# Minibinder replacements against a Roadblock/LAMTOR2 domain protein

The target was a Roadblock/LAMTOR2 domain-containing protein from the TACK group.

Target sequence: MAIDYEFIYTFSEELLNLDSSLRWIGISNKYGVLINVEQREGLKPLMSEEESEEYAAAAVSRYRTRVKFQSKIGKLNYAVGRYENVTRITVPISNDYFLLLTIDKEKNYDDLINKMIIPFITKNRNKFHFENLND

Starting binder: SRRRELRRRIDKLIRRIARVKILLARLEADGGGGEAAAELRQQLAQLEYLLRRYIREMRRQDRRRKDQ

Co-folded model of the target and the binder:
């Protein structure tokens, strides 16, 4: 399945601008490989590019562990890692793509995710599956 | 401006391509390809195609400015 990188860039830029508390976003494929990253301008990165790649792989792996029980306890809507200095969140976009977020530690993340992020994902989900560029 | 947007995306693509090459080399060294390596090869091809497209577009912008 071919990726439309112009859409990915536009989606990521618009998503970062939904709220000022969003510091960093990553879009990962189903293998945990980052396909795009957006960082809020003016912030010093907390992690190197390699560390961010390792985090994405781990986040997707953790997601797979958590979804094993969805038939018993319901759909996993998002996962949260609350760190001392930031909150990190994993939101599935589809079976093939994941959204990774870093937000300010003080932000009410449940409101952000449910009222802004998930609606934005839902509006755009079908655009992640495009016609092949080689046709 | 469109030219500044193109420059930003070109720089981003160059960095992403470099990272994808490193990841692919690691997968190939660790026992070969599989589906993950095949996906990375497809990703690399798409990124390189897009980079060439953006460079051509930026060159067209430069010609328009020169012709004024």
């Amino acid at each position: 399945m071919a990726i439309d990188y112009e859409f990915i860039y536009t989606f990521s830029e618009e998503l970062l601008n939904l709220d000022s508390s969003l510091r960093w976003i990553g879009i990962s494929n189903k293998y945990g490989v980052l396909i795009n990253v957006e960082q809020r301008e003016g912030l010093k990165p907390l992690m190197s590019e390699e560390e961010s790649e390792e985090y994405a792989a781990a986040a997707v792996s953790r997601y797979r562990t958590r979804v094993k029980f969805q038939s018993k306890i319901g759909k996993l809507n998002y996962a949260v890692g609350r760190y001392e200095n930031v909150t990190r969140i994993t939101v599935p976009i589809s079976n093939d793509y994941f959204l990774l977020l870093t937000i300010d530690k003080e932000k009410n993340y449940d409101d952000l995710i449910n009222k802004m992020i998930i609606p934005f994902i839902t509006k755009n989900r079908n655009k992640f599956h495009f016609e092949n560029l080689n046709d | 401006s469109r030219r500044r947007e193109l420059r930003r995306r070109i720089d981003k693509l160059i960095r992403r391509i470099a990272r994808v090459k490193i990841l692919l080399a690691r997968l190939e060294a660790d026992g070969g390809g599989g589906e993950a390596a095949a996906e990375l090869r497809q990703q690399l091809a798409q990124l390189e195609y897009l980079l060439r497209r953006y460079i051509r577009e930026m060159r067209r912008q430069d010609r328009r400015r020169k012709d004024q």

All structures and binding effects described here were predicted by computation, and none was measured.

## R8→M and R9→M

In the starting binder, the first template, R8 of helix 1 formed salt bridges with target E13 and E38, while R9 paired with target E13 and lay against target Y9. Predicted affinity was lower with both changed to methionine. M9 still touched the tyrosine, but M8 had no lasting partner. The lost charge pairs were the likely cost.

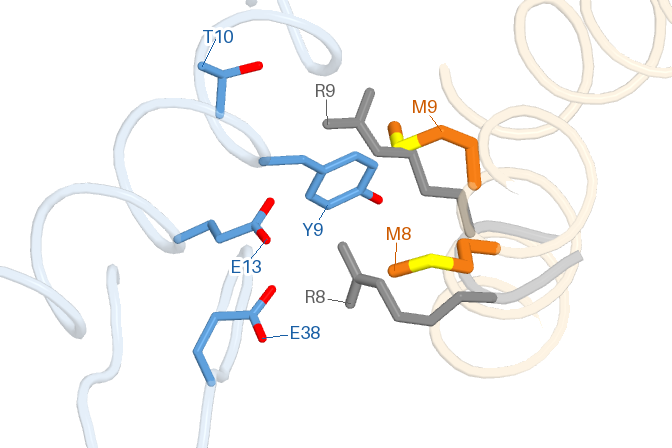
R8→M and R9→M near target Y9, T10, E13 and E38, with old side chains gray, new ones orange and target residues blue. Each close-up shows one of several predicted models, with close polar atoms joined by dashes; some don't hold up in repeat predictions, and the text doesn't count them.

## R9→Y and Q46→R

This mutant replaced R9, the partner of target Y9 and E13, and helix 2 residue Q46, which touched target A2 and Y5 and hydrogen-bonded to the I3 backbone. It underperformed the template in silico. The new tyrosine met target Y9, R46 only grazed target A2 and L133, and binder R53 lost its bridge to target E6. Fewer polar links may explain the result, though neither replacement was tested alone.

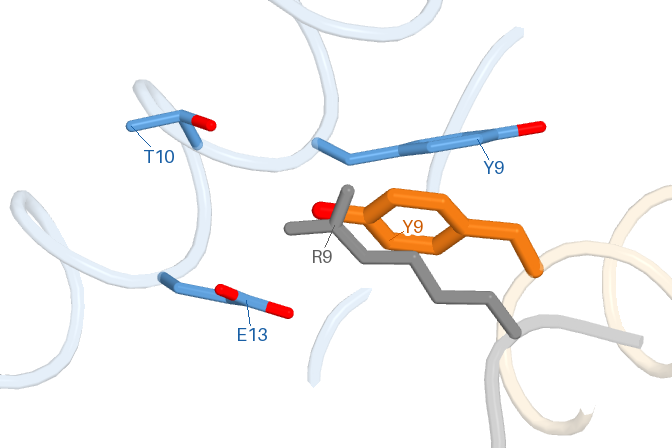
R9→Y beside target Y9, T10 and E13.

## A36→M

Binder A36, on helix 2, rested against target Y31. With methionine there, predicted affinity was higher, and the mutant became the template. M36 touched the same tyrosine, and binder Q43 gained contact with target I3. The longer nonpolar side chain probably covered the aromatic ring better.

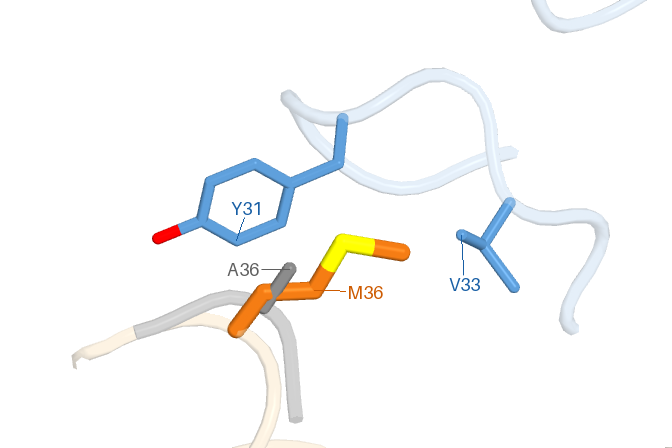
A36→M with target Y31 and V33.

## R19→E

On helix 1, R19 lay along target E53 and formed a salt bridge with it. The glutamate mutant underperformed in silico. E19 sat close to target E49, suggesting repulsion on top of the lost pairing. New bridges from binder R9 and R16 to target E6 and E53, respectively, apparently did not compensate.

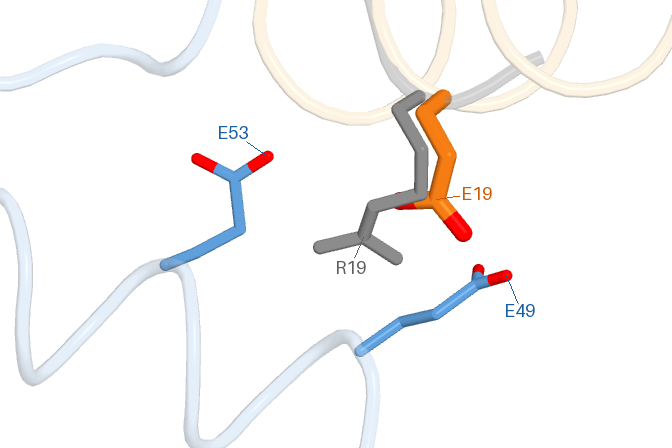
R19→E near target E49 and E53.

## R19→G

Glycine removed the side chain through which R19 engaged target E53. Predicted affinity was lower than the template's. G19 made no persistent contact, although binder R16 took up a bridge to E53. Lost side-chain contact and glycine's tendency to loosen helices were both plausible causes.

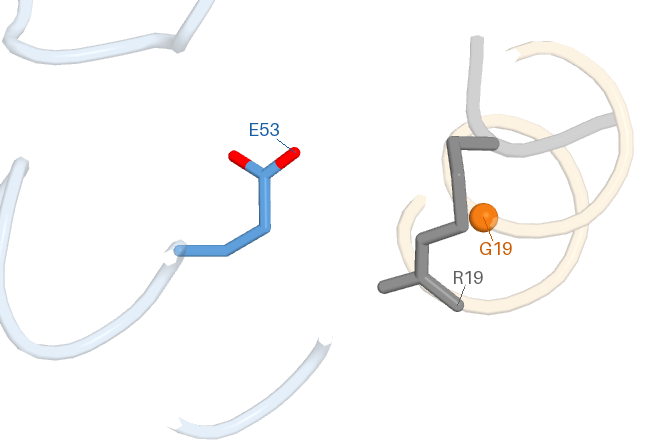
R19→G beside target E53.

## L40→T

L40, on helix 2, only brushed target V33. The threonine mutant outperformed the template in silico and was carried forward. T40 had no regular target partner. Binder R16 traded its hydrogen bond to the target L34 backbone for a bridge to E53, and binder Q43 left target I3. These shifts did not clearly explain the gain.

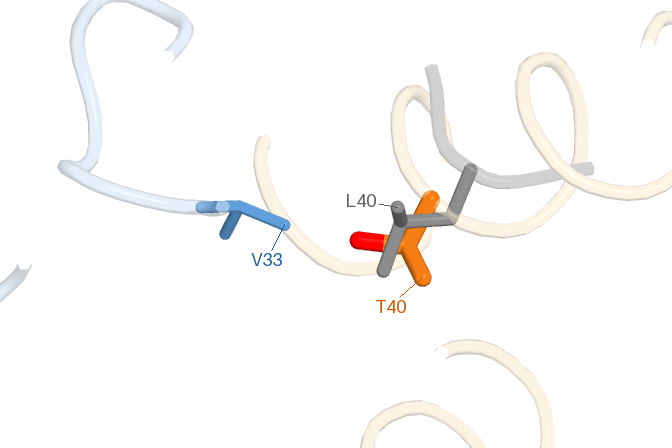
L40→T next to target V33.

## R19→F

In the template carrying M36 and T40, R19 lay against target E49 and E53 and bridged to both. Phenylalanine left predicted affinity about the same and was not adopted. F19 leaned on E53, while binder R16 gained packing and a backbone hydrogen bond at target L34. Alongside the glutamate and glycine mutants, this suggested that bulk without negative charge could suffice here.

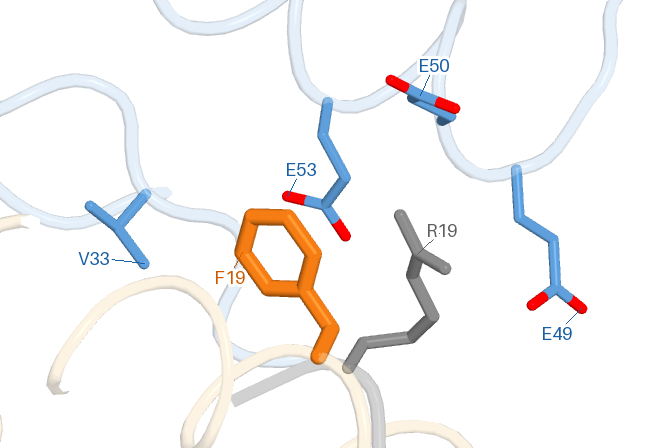
R19→F among target V33, E49, E50 and E53.

## M36→A

This replacement returned M36, which lay on target Y31, to alanine while keeping T40. Predicted affinity was far lower. A36 still reached Y31, so merely touching the ring seemed insufficient. As in the opposite replacement, methionine's larger surface probably made the difference.

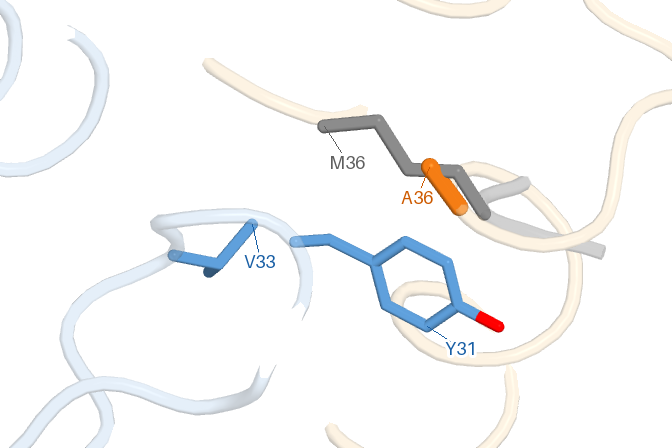
M36→A with target Y31 and V33.

## R16→Y

Tyrosine replaced helix 1 residue R16, a salt-bridge partner of target E53. The mutant underperformed by a wide margin in silico. Y16 nestled among target Y5, V33, L34 and I35, but the bridge was gone, binder E35 and E39 lost their contacts with target Y31, and binder R19 stopped packing against target E49. Fitting the ring may have unsettled the wider interface.

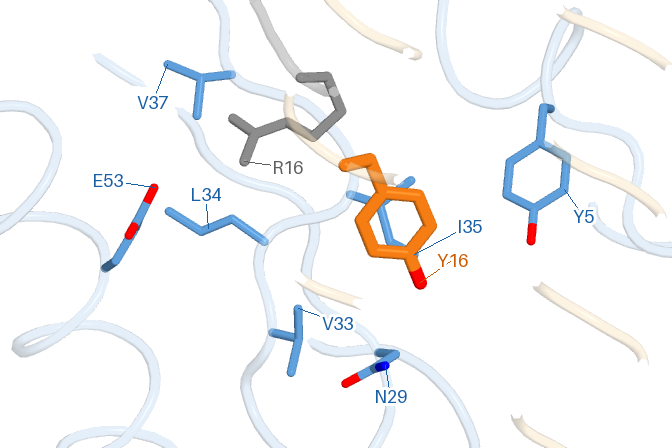
R16→Y amid target residues including Y5, V33, L34, I35 and E53.

## K12→Q and L23→A

On helix 1, K12 hydrogen-bonded to target N36 and the V37 backbone and paired with E38, while L23 touched target V33. The double mutant had much lower predicted affinity. A23 still met V33, but Q12 only skimmed target Y9 and E38. Losing the lysine's polar network was a plausible cause, though its effect could not be separated from that of L23→A.

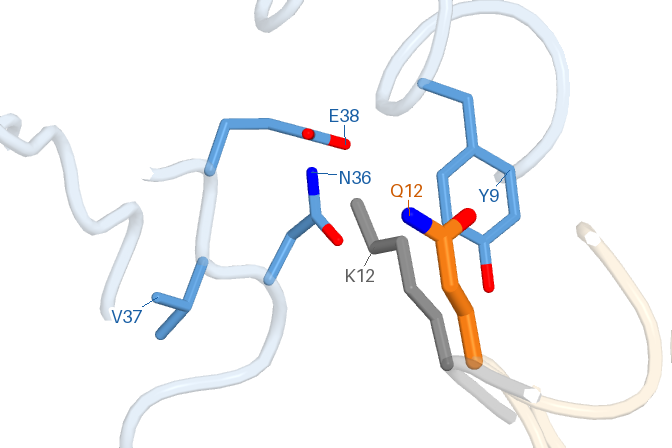
K12→Q near target Y9, N36, V37 and E38.

## E39→Q

Binder E39, on helix 2, sat against target Y31. The glutamine mutant was about level with the template in silico, and E39 stayed. Q39 preserved the contact, suggesting that shape mattered more than charge there.

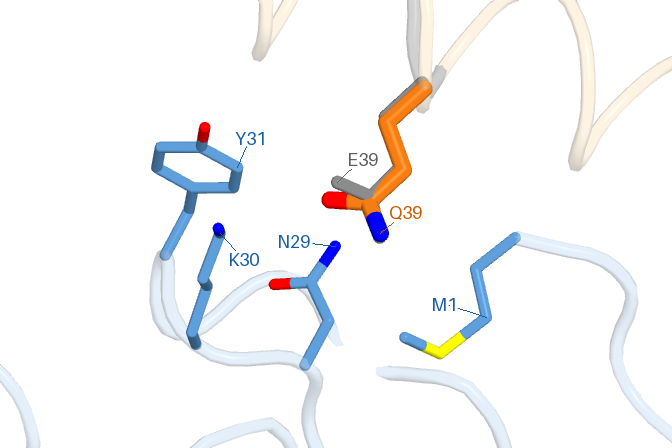
E39→Q with target M1, N29, K30 and Y31.

## R15→N and Q43→M

R15 on helix 1 formed a salt bridge with target E49, and Q43 on helix 2 lightly touched target Y5, V33, L34 and I35. This mutant outperformed the template in silico and took its place. N15 hydrogen-bonded to E49, and M43 settled against target Y5, N29, V33 and I35. Binder R9, K12 and R16 also gained contacts with target T10, Y9 and L34, respectively. Methionine plausibly suited its largely nonpolar surroundings better than glutamine, but the gain could be assigned only to the pair.

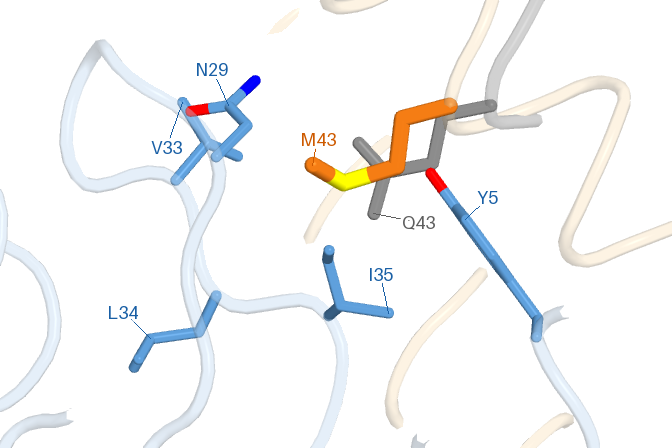
Q43→M among target Y5, N29, V33, L34 and I35.

## Q42→S

Q42, on helix 2, had no consistent contact with the target. Predicted affinity was essentially unchanged with serine, and the template was retained. S42 also lacked a partner, as expected for a position outside the interface.

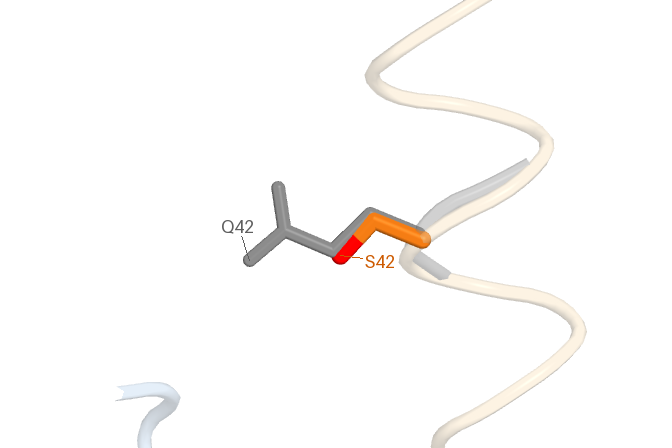
Q42→S, with no target residue close enough to be drawn.

## R16→K and Q42→S

The same replacement of non-contacting Q42 was combined with lysine in place of R16, which now touched target L34 and I35 and bridged to E53. The combination underperformed in silico. K16 touched I35 and hydrogen-bonded to the L34 backbone but lacked the bridge, and binder K12 and L13 came off target Y9. Since Q42→S alone had been neutral, lysine was the likelier cause, perhaps through its shorter reach.

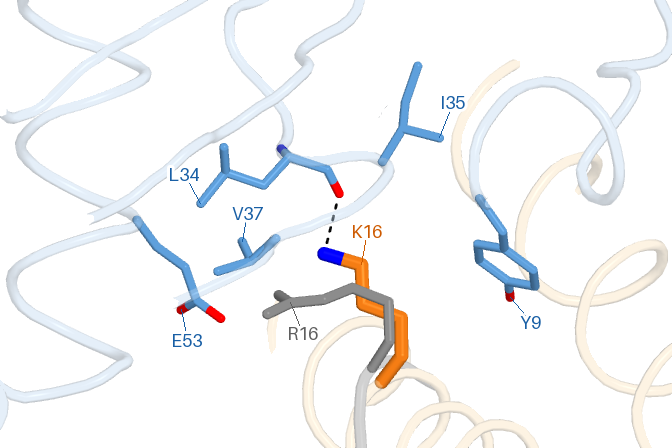
R16→K near target Y9, L34, I35, V37 and E53.

## E35→D

E35, on helix 2, paired with target K30 and met target Y31 through both packing and a hydrogen bond. Aspartate made no appreciable difference to predicted affinity and was not kept. D35 made only glancing contact with Y31, so the glutamate's interactions may have contributed little.

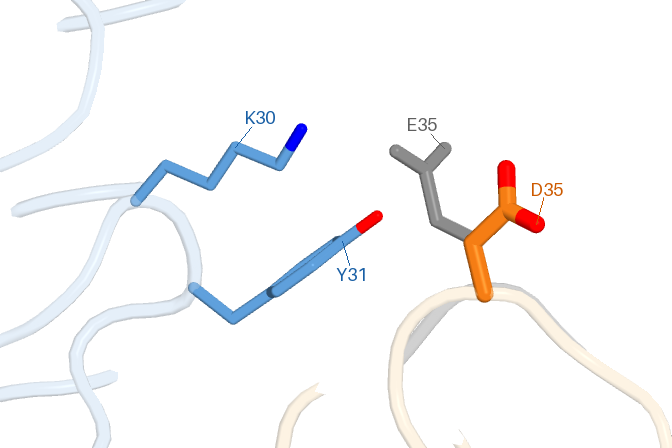
E35→D beside target K30 and Y31.

## L24→V and E39→T

L24 on helix 1 had no stable target partner, whereas E39 lay against target K30 and Y31. The mutant roughly matched the template in silico and did not replace it. V24 remained unengaged and T39 kept the Y31 contact, suggesting that both positions tolerated smaller side chains.

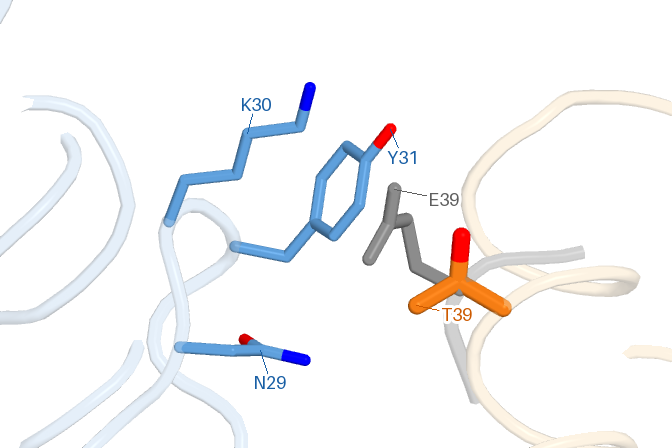
E39→T with target N29, K30 and Y31.

## A36→M, L40→T, R15→N and Q43→M together

The last template carried these four replacements and was the best design overall, with far higher predicted affinity than the starting binder.

Final binder: SRRRELRRRIDKLINRIARVKILLARLEADGGGGEMAAETRQMLAQLEYLLRRYIREMRRQDRRRKDQ

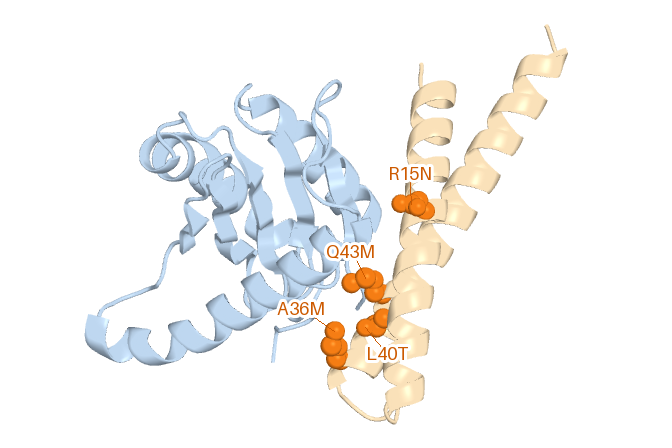
The whole final complex, with the target pale blue, the binder pale orange and side chains that differ from the start as orange spheres.

On helix 1, the predictions favored basic side chains facing the target's acids: R8 and R9 near target E13, K12 at the target's N36–E38 strand, and R16 reaching target E53 while lying on L34 and I35. Position 19 accepted a large residue, either arginine or phenylalanine.

On helix 2, they favored methionine at 36 against target Y31, threonine over leucine at 40 and, together with N15 on helix 1, methionine at 43 against target Y5, V33 and I35. Binder Q46, L47, L50, R53 and Y54 covered the target's N-terminal region, though their individual contributions were untested. Positions 24, 35, 39 and 42 tolerated the replacements tried.

The predictions argued against alanine at 36, glutamate or glycine at 19, and tyrosine or lysine at 16. They also disfavored every double mutant that removed a positive charge from position 8, 9 or 12.